Interviewer: The target is a PX domain containing protein from Parabasalia: MNIPISNLSQKKQAQLQLSNVIPPMYISIESYNYESSVKAVVYEIEVGIQNNQMVSTHVIHRRFSAMKTFDTQIRSQFGDSHYLLSFPPKTLFPNTSKAFLEQRSEQLQKYLANLVKIPGLSSSPTFTQFFEIDDSALSDM

The starting nanobody, numbered sequentially rather than by an antibody scheme, is: DVQLVESGGGLVQPGGSLRLSCAASESIFKGKAMAWYRQGPGEQRELVAVIISDGYTYYADSVKGRFTISRDNAKNMVYLLMSNLRPEDTAVYYCNRLFSGPWGQGTQVTVSS

In silico complex, binder last:
């Protein structure tokens, strides 16, 4: 989907202005739901990529374990960056209480929002493949 | 046709404080995120802080913990309280909406050792 920046929420606009990757981006958790087909909580994540005064947006779905695997992979490349926050802790047992999931979602959101402050992150295939970012979106600069 | 007026700048010693003000027209201000930017000598304009219409704030890492952005929606005013100022904070400070022009004249802040 391709929309004007002015149509974004003010929080997404602020995240774009604070982004240090090229092109500027935001990564936002929109919701989470338990999905019986995978027997896990799945997070709905919106990725926005700025091109001039427009933003190309798309949605991906990821569970906590997939994001943890991504963190392990990206940390080998960018582990020295203070923008790569500690990944939220795993639990010994699944916890689906509303309070726990809201806290985890907030922690994940902070982690994701800081990713786009890492200089050079958008050049990593690990990053672009996990967030389903097309090379054409990167070359429109 | 300037619709943004920045004020409150001046000369201050390192470690000092200043409070900047921005008067904006209702058409620029109402219901919008407002921000402070700065431009040092020979530098590009950079974002300093953002305040959205409900009062939530964001800061550039270089000023976090030292600067406070606030707004008065009744008066269409935005403020920047700058504390523990450093020579590298020397710049012309501008306010505006996100992703917008035109710009006001700005207000000069000079931190001199």
């Amino acid at each position: 989907m391709n929309i004007p920046i002015s149509n974004l929420s003010q929080k997404k606009q602020a995240q774009l202005q604070l982004s240090n990757v090229i092109p500027p981006m935001y990564i936002s958790i929109e919701s989470y739901n338990y999905e019986s087909s995978v027997k896990a909580v799945v997070y709905e994540i919106e990725v926005g990529i700025q091109n001039n005064q427009m933003v190309s947006t798309h949605v991906i779905h990821r569970r906590f374990s997939a994001m943890k695997t991504f963190d392990t992979q990206i940390r080998s490349q960018f582990g020295d960056s203070h923008y790569l926050l500690s990944f939220p802790p795993k639990t010994l047992f699944p916890n689906t209480s509303k309070a726990f999931l809201e806290q985890r979602s907030e922690q994940l959101q902070k982690y994701l929002a800081n990713l786009v402050k890492i200089p050079g992150l958008s050049s990593s295939p690990t990053f672009t493949q996990f967030f389903e970012i097309d090379d054409s979106a990167l070359s429109d600069m | 046709d300037v619709q943004l007026v920045e004020s409150g700048g001046g000369l201050v010693q390192p470690g000092g404080s200043l409070r900047l003000s921005c008067a904006a027209s209702e058409s620029i201000f109402k219901g919008k995120a407002m921000a402070w930017y700065r431009q040092g000598p020979g530098e590009q304009r950079e974002l300093v802080a953002v305040i959205i219409s409900d009062g939530y704030t964001y800061y550039a890492d270089s000023v976090k913990g030292r600067f406070t952005i606030s707004r008065d929606n009744a008066k269409n005013m935005v403020y920047l309280l700058m504390s523990n100022l450093r020579p590298e904070d020397t710049a012309v400070y501008y306010c505006n909406r996100l992703f917008s022009g035109p710009w006001g004249q700005g207000t000069q802040v000079t931190v001199s050792s």

Where do they meet?

Designer: Mainly along the target's helical stretch from Q10 to L18. The binder's CDR1 and CDR2 surround target Q10, while CDR3 lies against Q13 and Q17. Framework Y37 and D61 hydrogen-bond to target Q17 and Y83, respectively. All structures and binding changes here are computed, not measured.

Interviewer: The first candidate has S53D and F99D. Binder S53 hydrogen-bonds to target Q10, and F99 rests against target I5, Q13, L16 and Q17. Does it bind less well than the start?

Designer: Yes, less well by prediction, with no reliable pose. Burying a charge beside I5 and L16 is probably costly, though either swap could be responsible.

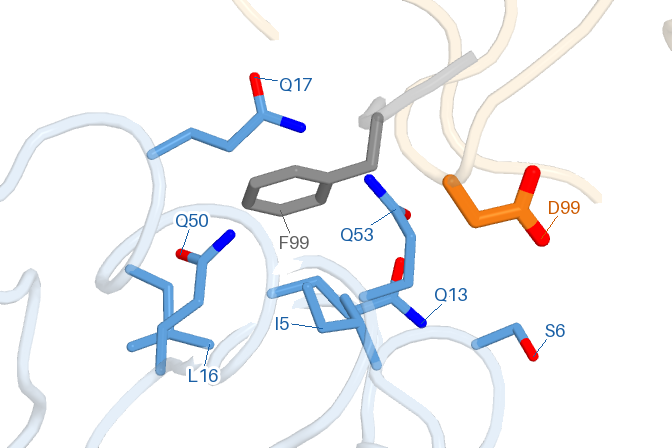
F99D near target I5, Q13, L16 and Q17, with the old side chain gray, the new one orange and target residues blue. Each close-up shows one of several predicted models, with close polar atoms joined by dashes; the text counts only contacts that most of the models share.

Interviewer: Take K32M and L98F. Binder K32 grazes target Q10, and L98 contacts Q13, A14 and Q17. Worth keeping?

Designer: No, predicted binding declines sharply, and the placement is uncertain. A rigid ring at 98 may crowd the helix.

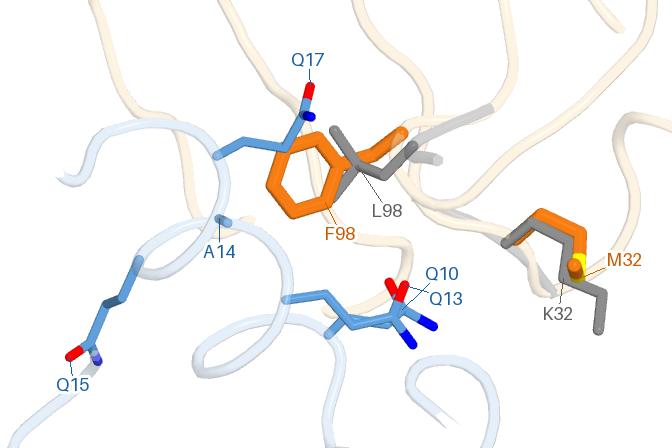
L98F and K32M overlaid on the starting pose, near target Q10, Q13 and Q17.

Interviewer: What do you expect from I52D, Y56W and F99T? Binder I52 leans on target Q10, Y56 has no lasting contact, and F99 covers the I5 and L16 patch.

Designer: Probably much diminished binding. No dependable pose emerges, perhaps because two hydrophobic contacts give way to smaller, polar groups.

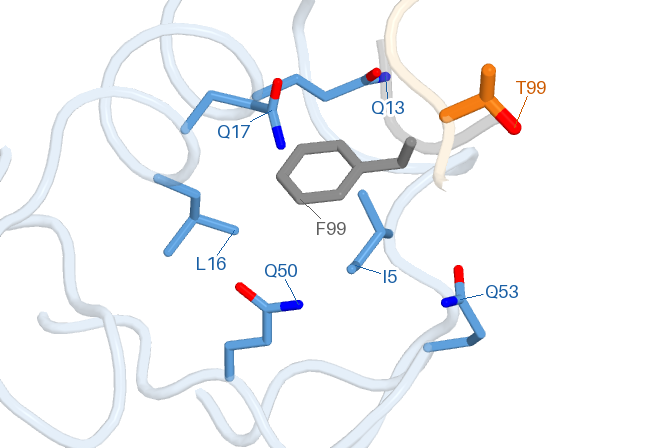
F99T overlaid on the starting pose, near target I5 and L16.

Interviewer: True or false: K32S, I52G and F99I, changing two neighbors of target Q10 and that same ring, would cost binding.

Designer: True, a large predicted loss, with no clear docking. Glycine leaves nothing to support Q10, and isoleucine may not span the ring's patch.

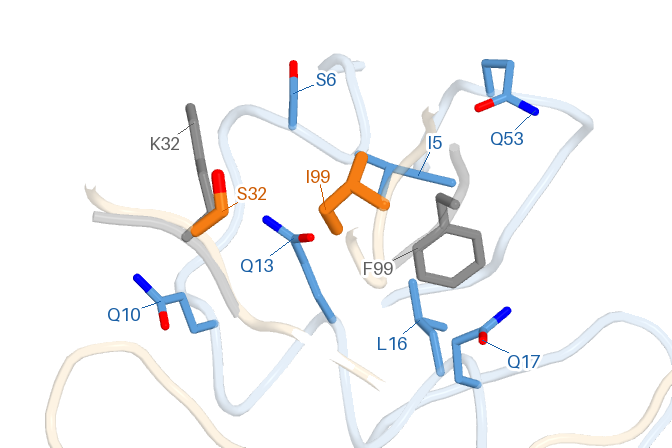
F99I and K32S overlaid on the starting pose, near target I5, Q10 and L16.

Interviewer: Would Y56I, L98Y and F99I mature affinity? They replace the non-contacting tyrosine and both CDR3 residues touching target Q13 and Q17.

Designer: No, modelled affinity erodes badly and the pose is unresolved. Moving the ring from 99 to 98 may put bulk where there is little room.

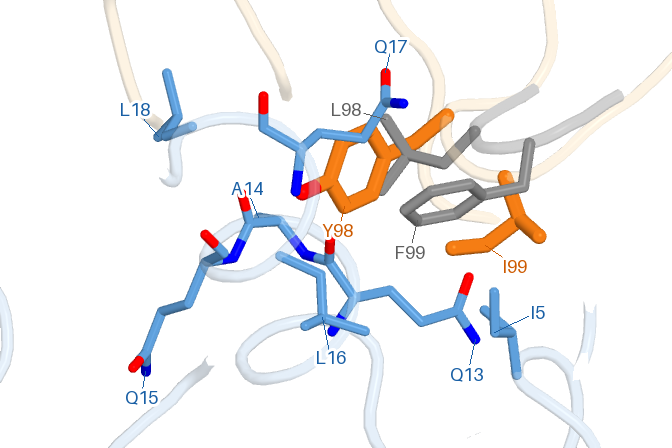
F99I and L98Y overlaid on the starting pose, near target Q13, A14 and Q17.

Interviewer: With G31F and F99L, stronger or weaker? Binder G31 makes a backbone hydrogen bond to target Q10, and F99 reaches I5 and L16.

Designer: Much weaker, by prediction, with no trustworthy arrangement. Glycine may permit a loop shape that phenylalanine resists, and leucine offers less surface than the ring.

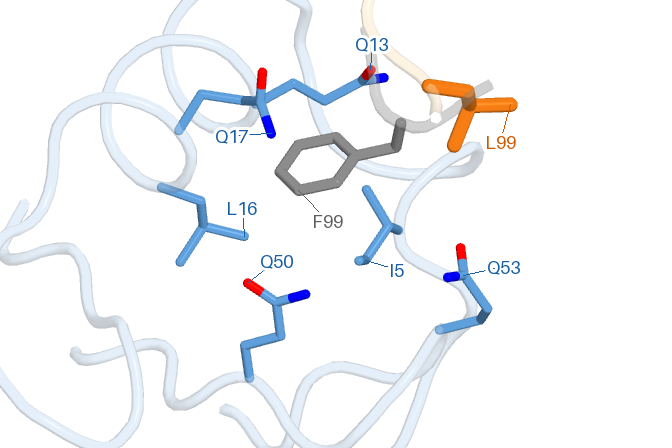
F99L overlaid on the starting pose, near target I5 and L16.

Interviewer: Consider G31W, A33S and F99Y. Like G31, binder A33 bonds to target Q10 through its backbone, and it also nestles against it. F99 contacts L16. Does this bind less well?

Designer: Yes, far less well in the prediction, and no pose is convincing. Tyrosine keeps a ring, so the trouble could be its hydroxyl or the CDR1 swaps.

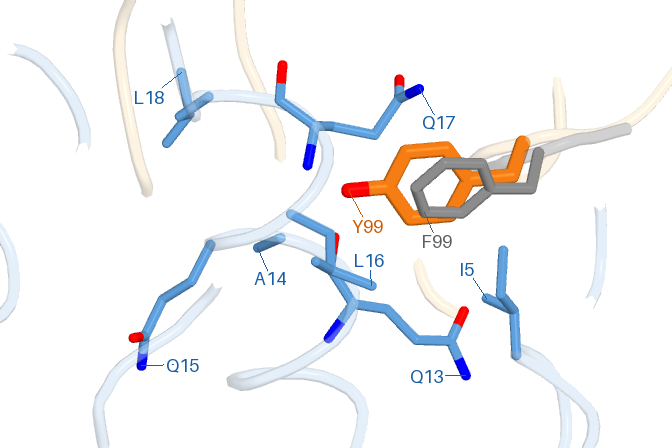
F99Y overlaid on the starting pose, near target I5, L16 and Q17.

Interviewer: Would A33S and I52S, both at residues pressed against target Q10, be worth adopting?

Designer: No, computed binding falls steeply, leaving the pose in doubt. Although glutamine is polar, this one seems to prefer nonpolar neighbors along its side chain.

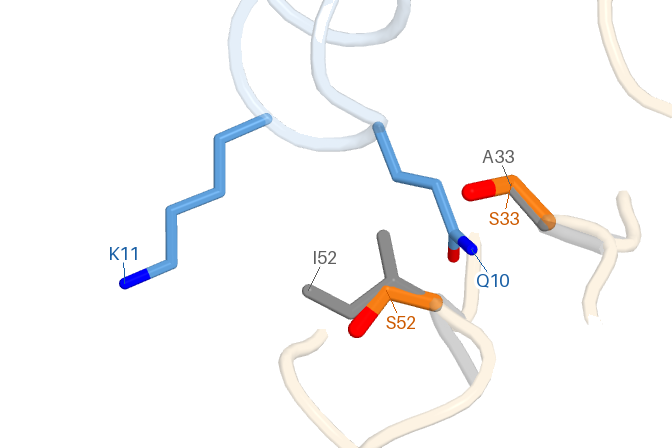
I52S and A33S overlaid on the starting pose, near target Q10 and K11.

Interviewer: What is expected of K32H and L98I? The lysine skims target Q10, and the leucine meets Q13, A14 and Q17.

Designer: Probably improved binding, so this becomes the current lead. H32 still only brushes Q10, while I98 keeps Q13 and Q17 but loses A14. Those contacts don't explain the gain, and neither swap can be credited alone.

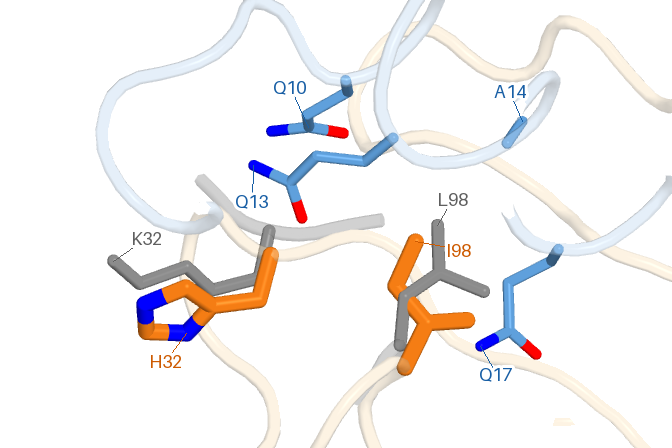
L98I and K32H near target Q10, Q13, A14 and Q17.

Interviewer: True or false: adding V50P, Y58N and F99L costs binding. Binder V50 lightly contacts target A14, Y58 covers A14 and L18, and F99 still meets I5 and L16.

Designer: True, predicted binding drops heavily, with no settled pose. Two aromatic surfaces disappear, and proline may distort the strand.

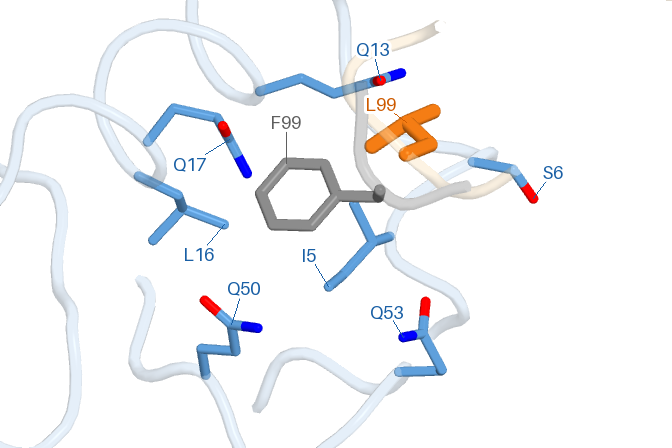
F99L overlaid on the lead's pose, near target I5 and L16.

Interviewer: Would A33D, S53P and I98S mature affinity? Binder A33 and S53 hold target Q10, and I98 touches Q13 and Q17.

Designer: No, predicted affinity erodes severely, and docking is unclear. Proline lacks both serine's hydroxyl and its backbone NH, so it probably disrupts the bonding to Q10.

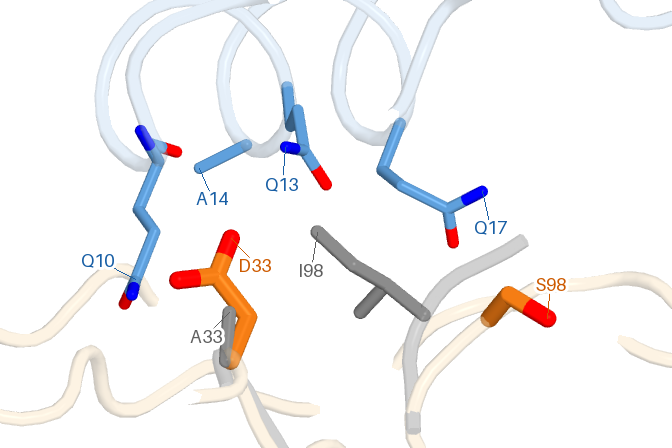
A33D and I98S overlaid on the lead's pose, near target Q10, Q13 and Q17.

Interviewer: Stronger or weaker with A33S, I52N and I98R? The old residues flank target Q10 and the Q13 and Q17 pair.

Designer: Far weaker in the model, without a credible pose. Three nonpolar contacts turn polar or charged, which likely spoils the close fit.

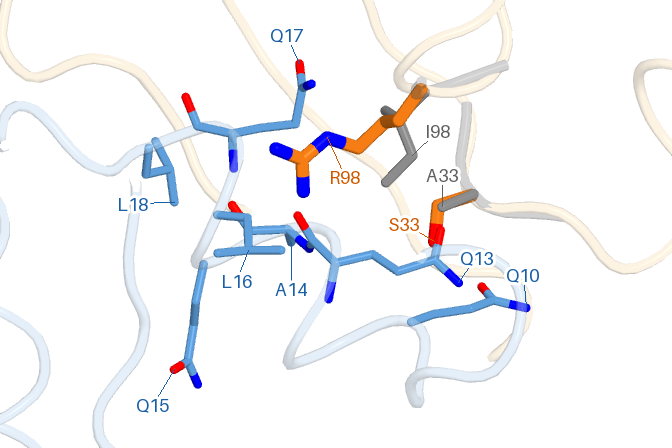
I98R and A33S overlaid on the lead's pose, near target Q10, Q13 and Q17.

Interviewer: G31T, S53L and I98N replace two hydrogen-bond partners of target Q10 and the isoleucine beside Q17. Does this trail the current lead?

Designer: Yes, by a wide predicted margin, and its placement is doubtful. Losing the hydroxyl at 53 is one plausible cause.

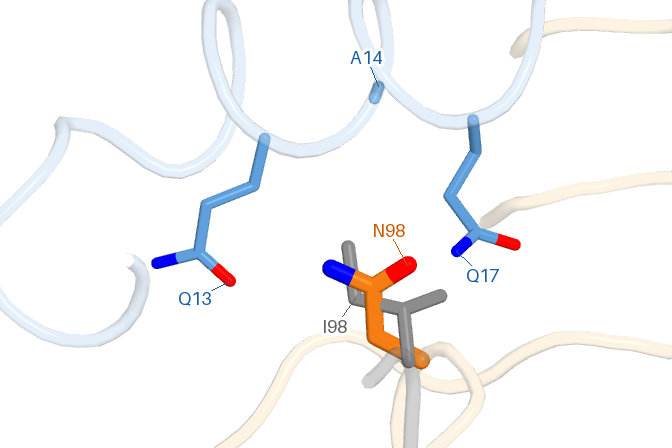
I98N overlaid on the lead's pose, near target Q13, A14 and Q17.

Interviewer: Are H32N, Y56R and I98N worth keeping? Binder H32 scarcely reaches target Q10, Y56 has no regular partner, and I98 contacts Q13 and Q17.

Designer: No, expected binding declines greatly, with no firm pose. Only I98 had substantial contacts, so I suspect making it polar is the problem.

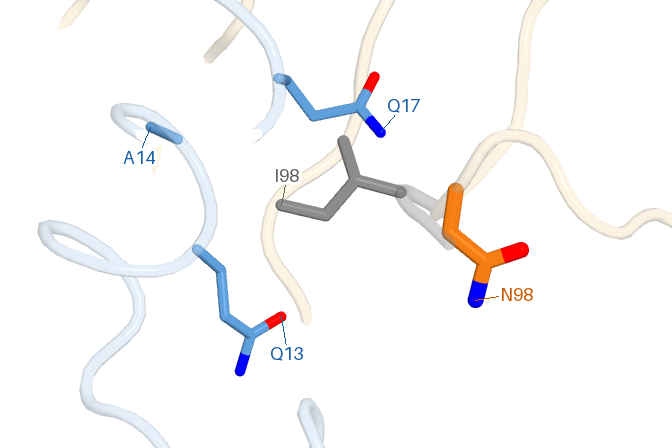
I98N overlaid on the lead's pose, beside target Q13, A14 and Q17.

Interviewer: What do you expect from V50I, I52L and F99W? Binder V50 grazes target A14, I52 supports Q10, and F99 spans I5, Q13, L16 and Q17.

Designer: Probably improved binding, making this the current lead. I50 sits against A14 and L18, L52 keeps Q10, and I98 regains A14. W99 retains the phenylalanine's contacts, reaches target Q50 and hydrogen-bonds to the backbone of Q13. Fuller packing and that bond may both help, though no swap is isolated.

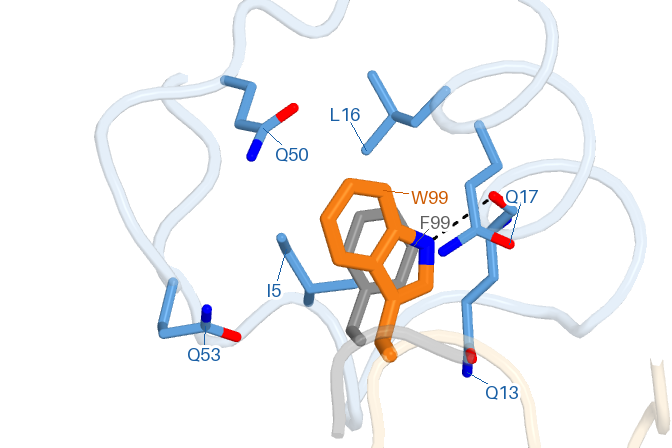
F99W near target I5, Q13, L16, Q17 and Q50.

Interviewer: True or false: S53R, Y58F and Y59L would cost binding. Binder S53 bonds to target Q10, Y58 lies over A14 and L18, and Y59 makes no consistent contact.

Designer: True, the predicted loss is large and the pose indeterminate. Position 58 keeps its ring, so a long arginine crowding Q10 is the likelier culprit.

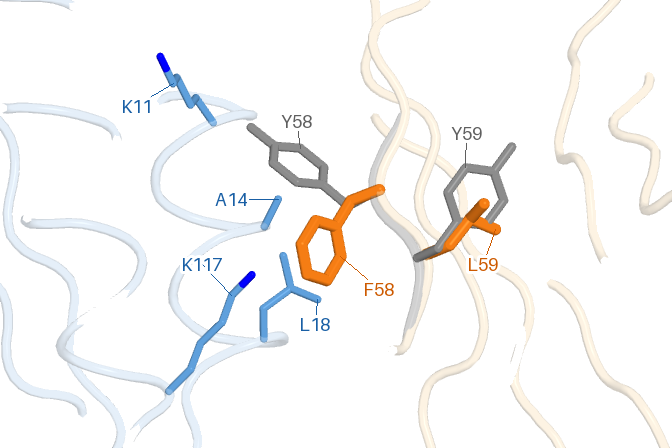
Y58F and Y59L overlaid on the lead's pose, near target K11, A14 and L18.

Interviewer: Would G31T, A33T and S53L mature affinity? All three original residues hydrogen-bond to target Q10.

Designer: No, computed affinity falls a long way, with no reliable docking. Larger side chains may keep Q10 from reaching the binder's backbone.

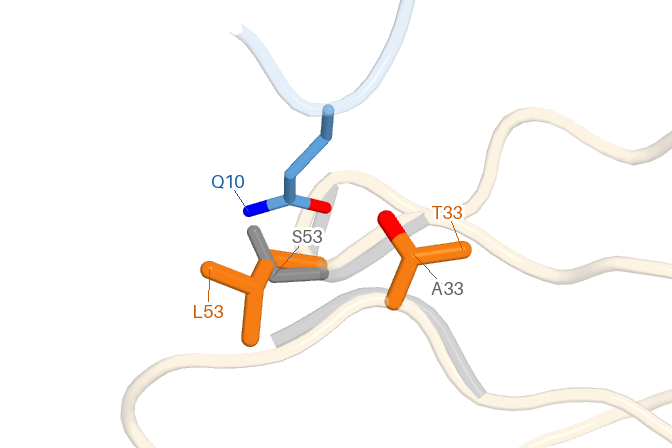
S53L and A33T overlaid on the lead's pose, near target Q10.

Interviewer: Which design comes out best overall?

Designer: The one carrying K32H, V50I, I52L, L98I and F99W. It is predicted to bind far better than the start, with moderate confidence in its interface: DVQLVESGGGLVQPGGSLRLSCAASESIFKGHAMAWYRQGPGEQRELVAIILSDGYTYYADSVKGRFTISRDNAKNMVYLLMSNLRPEDTAVYYCNRIWSGPWGQGTQVTVSS

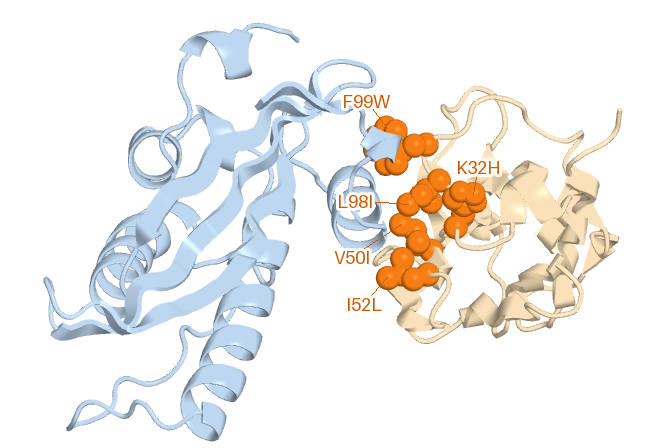
The final complex, with the target pale blue, the binder pale orange and changed side chains as orange spheres.

Interviewer: So what does this target want from a binder?

Designer: The predictions favor small residues around target Q10: binder G31, A33 and S53 for hydrogen bonds, supported by an aliphatic residue at 52. They favor isoleucine at 98 against the helix, and a large aromatic at 99, with tryptophan reaching from target I5 and L16 to Q50. Binder I50 and Y58 cover target A14 and L18, while framework Y37, L47 and D61 hold Q17, L18 and Y83.

They disfavor bulk at 31, 33 and 53, polar residues at 52 and 98, rings at 98, and smaller side chains at 99. Since every candidate combines swaps, these preferences remain inferences.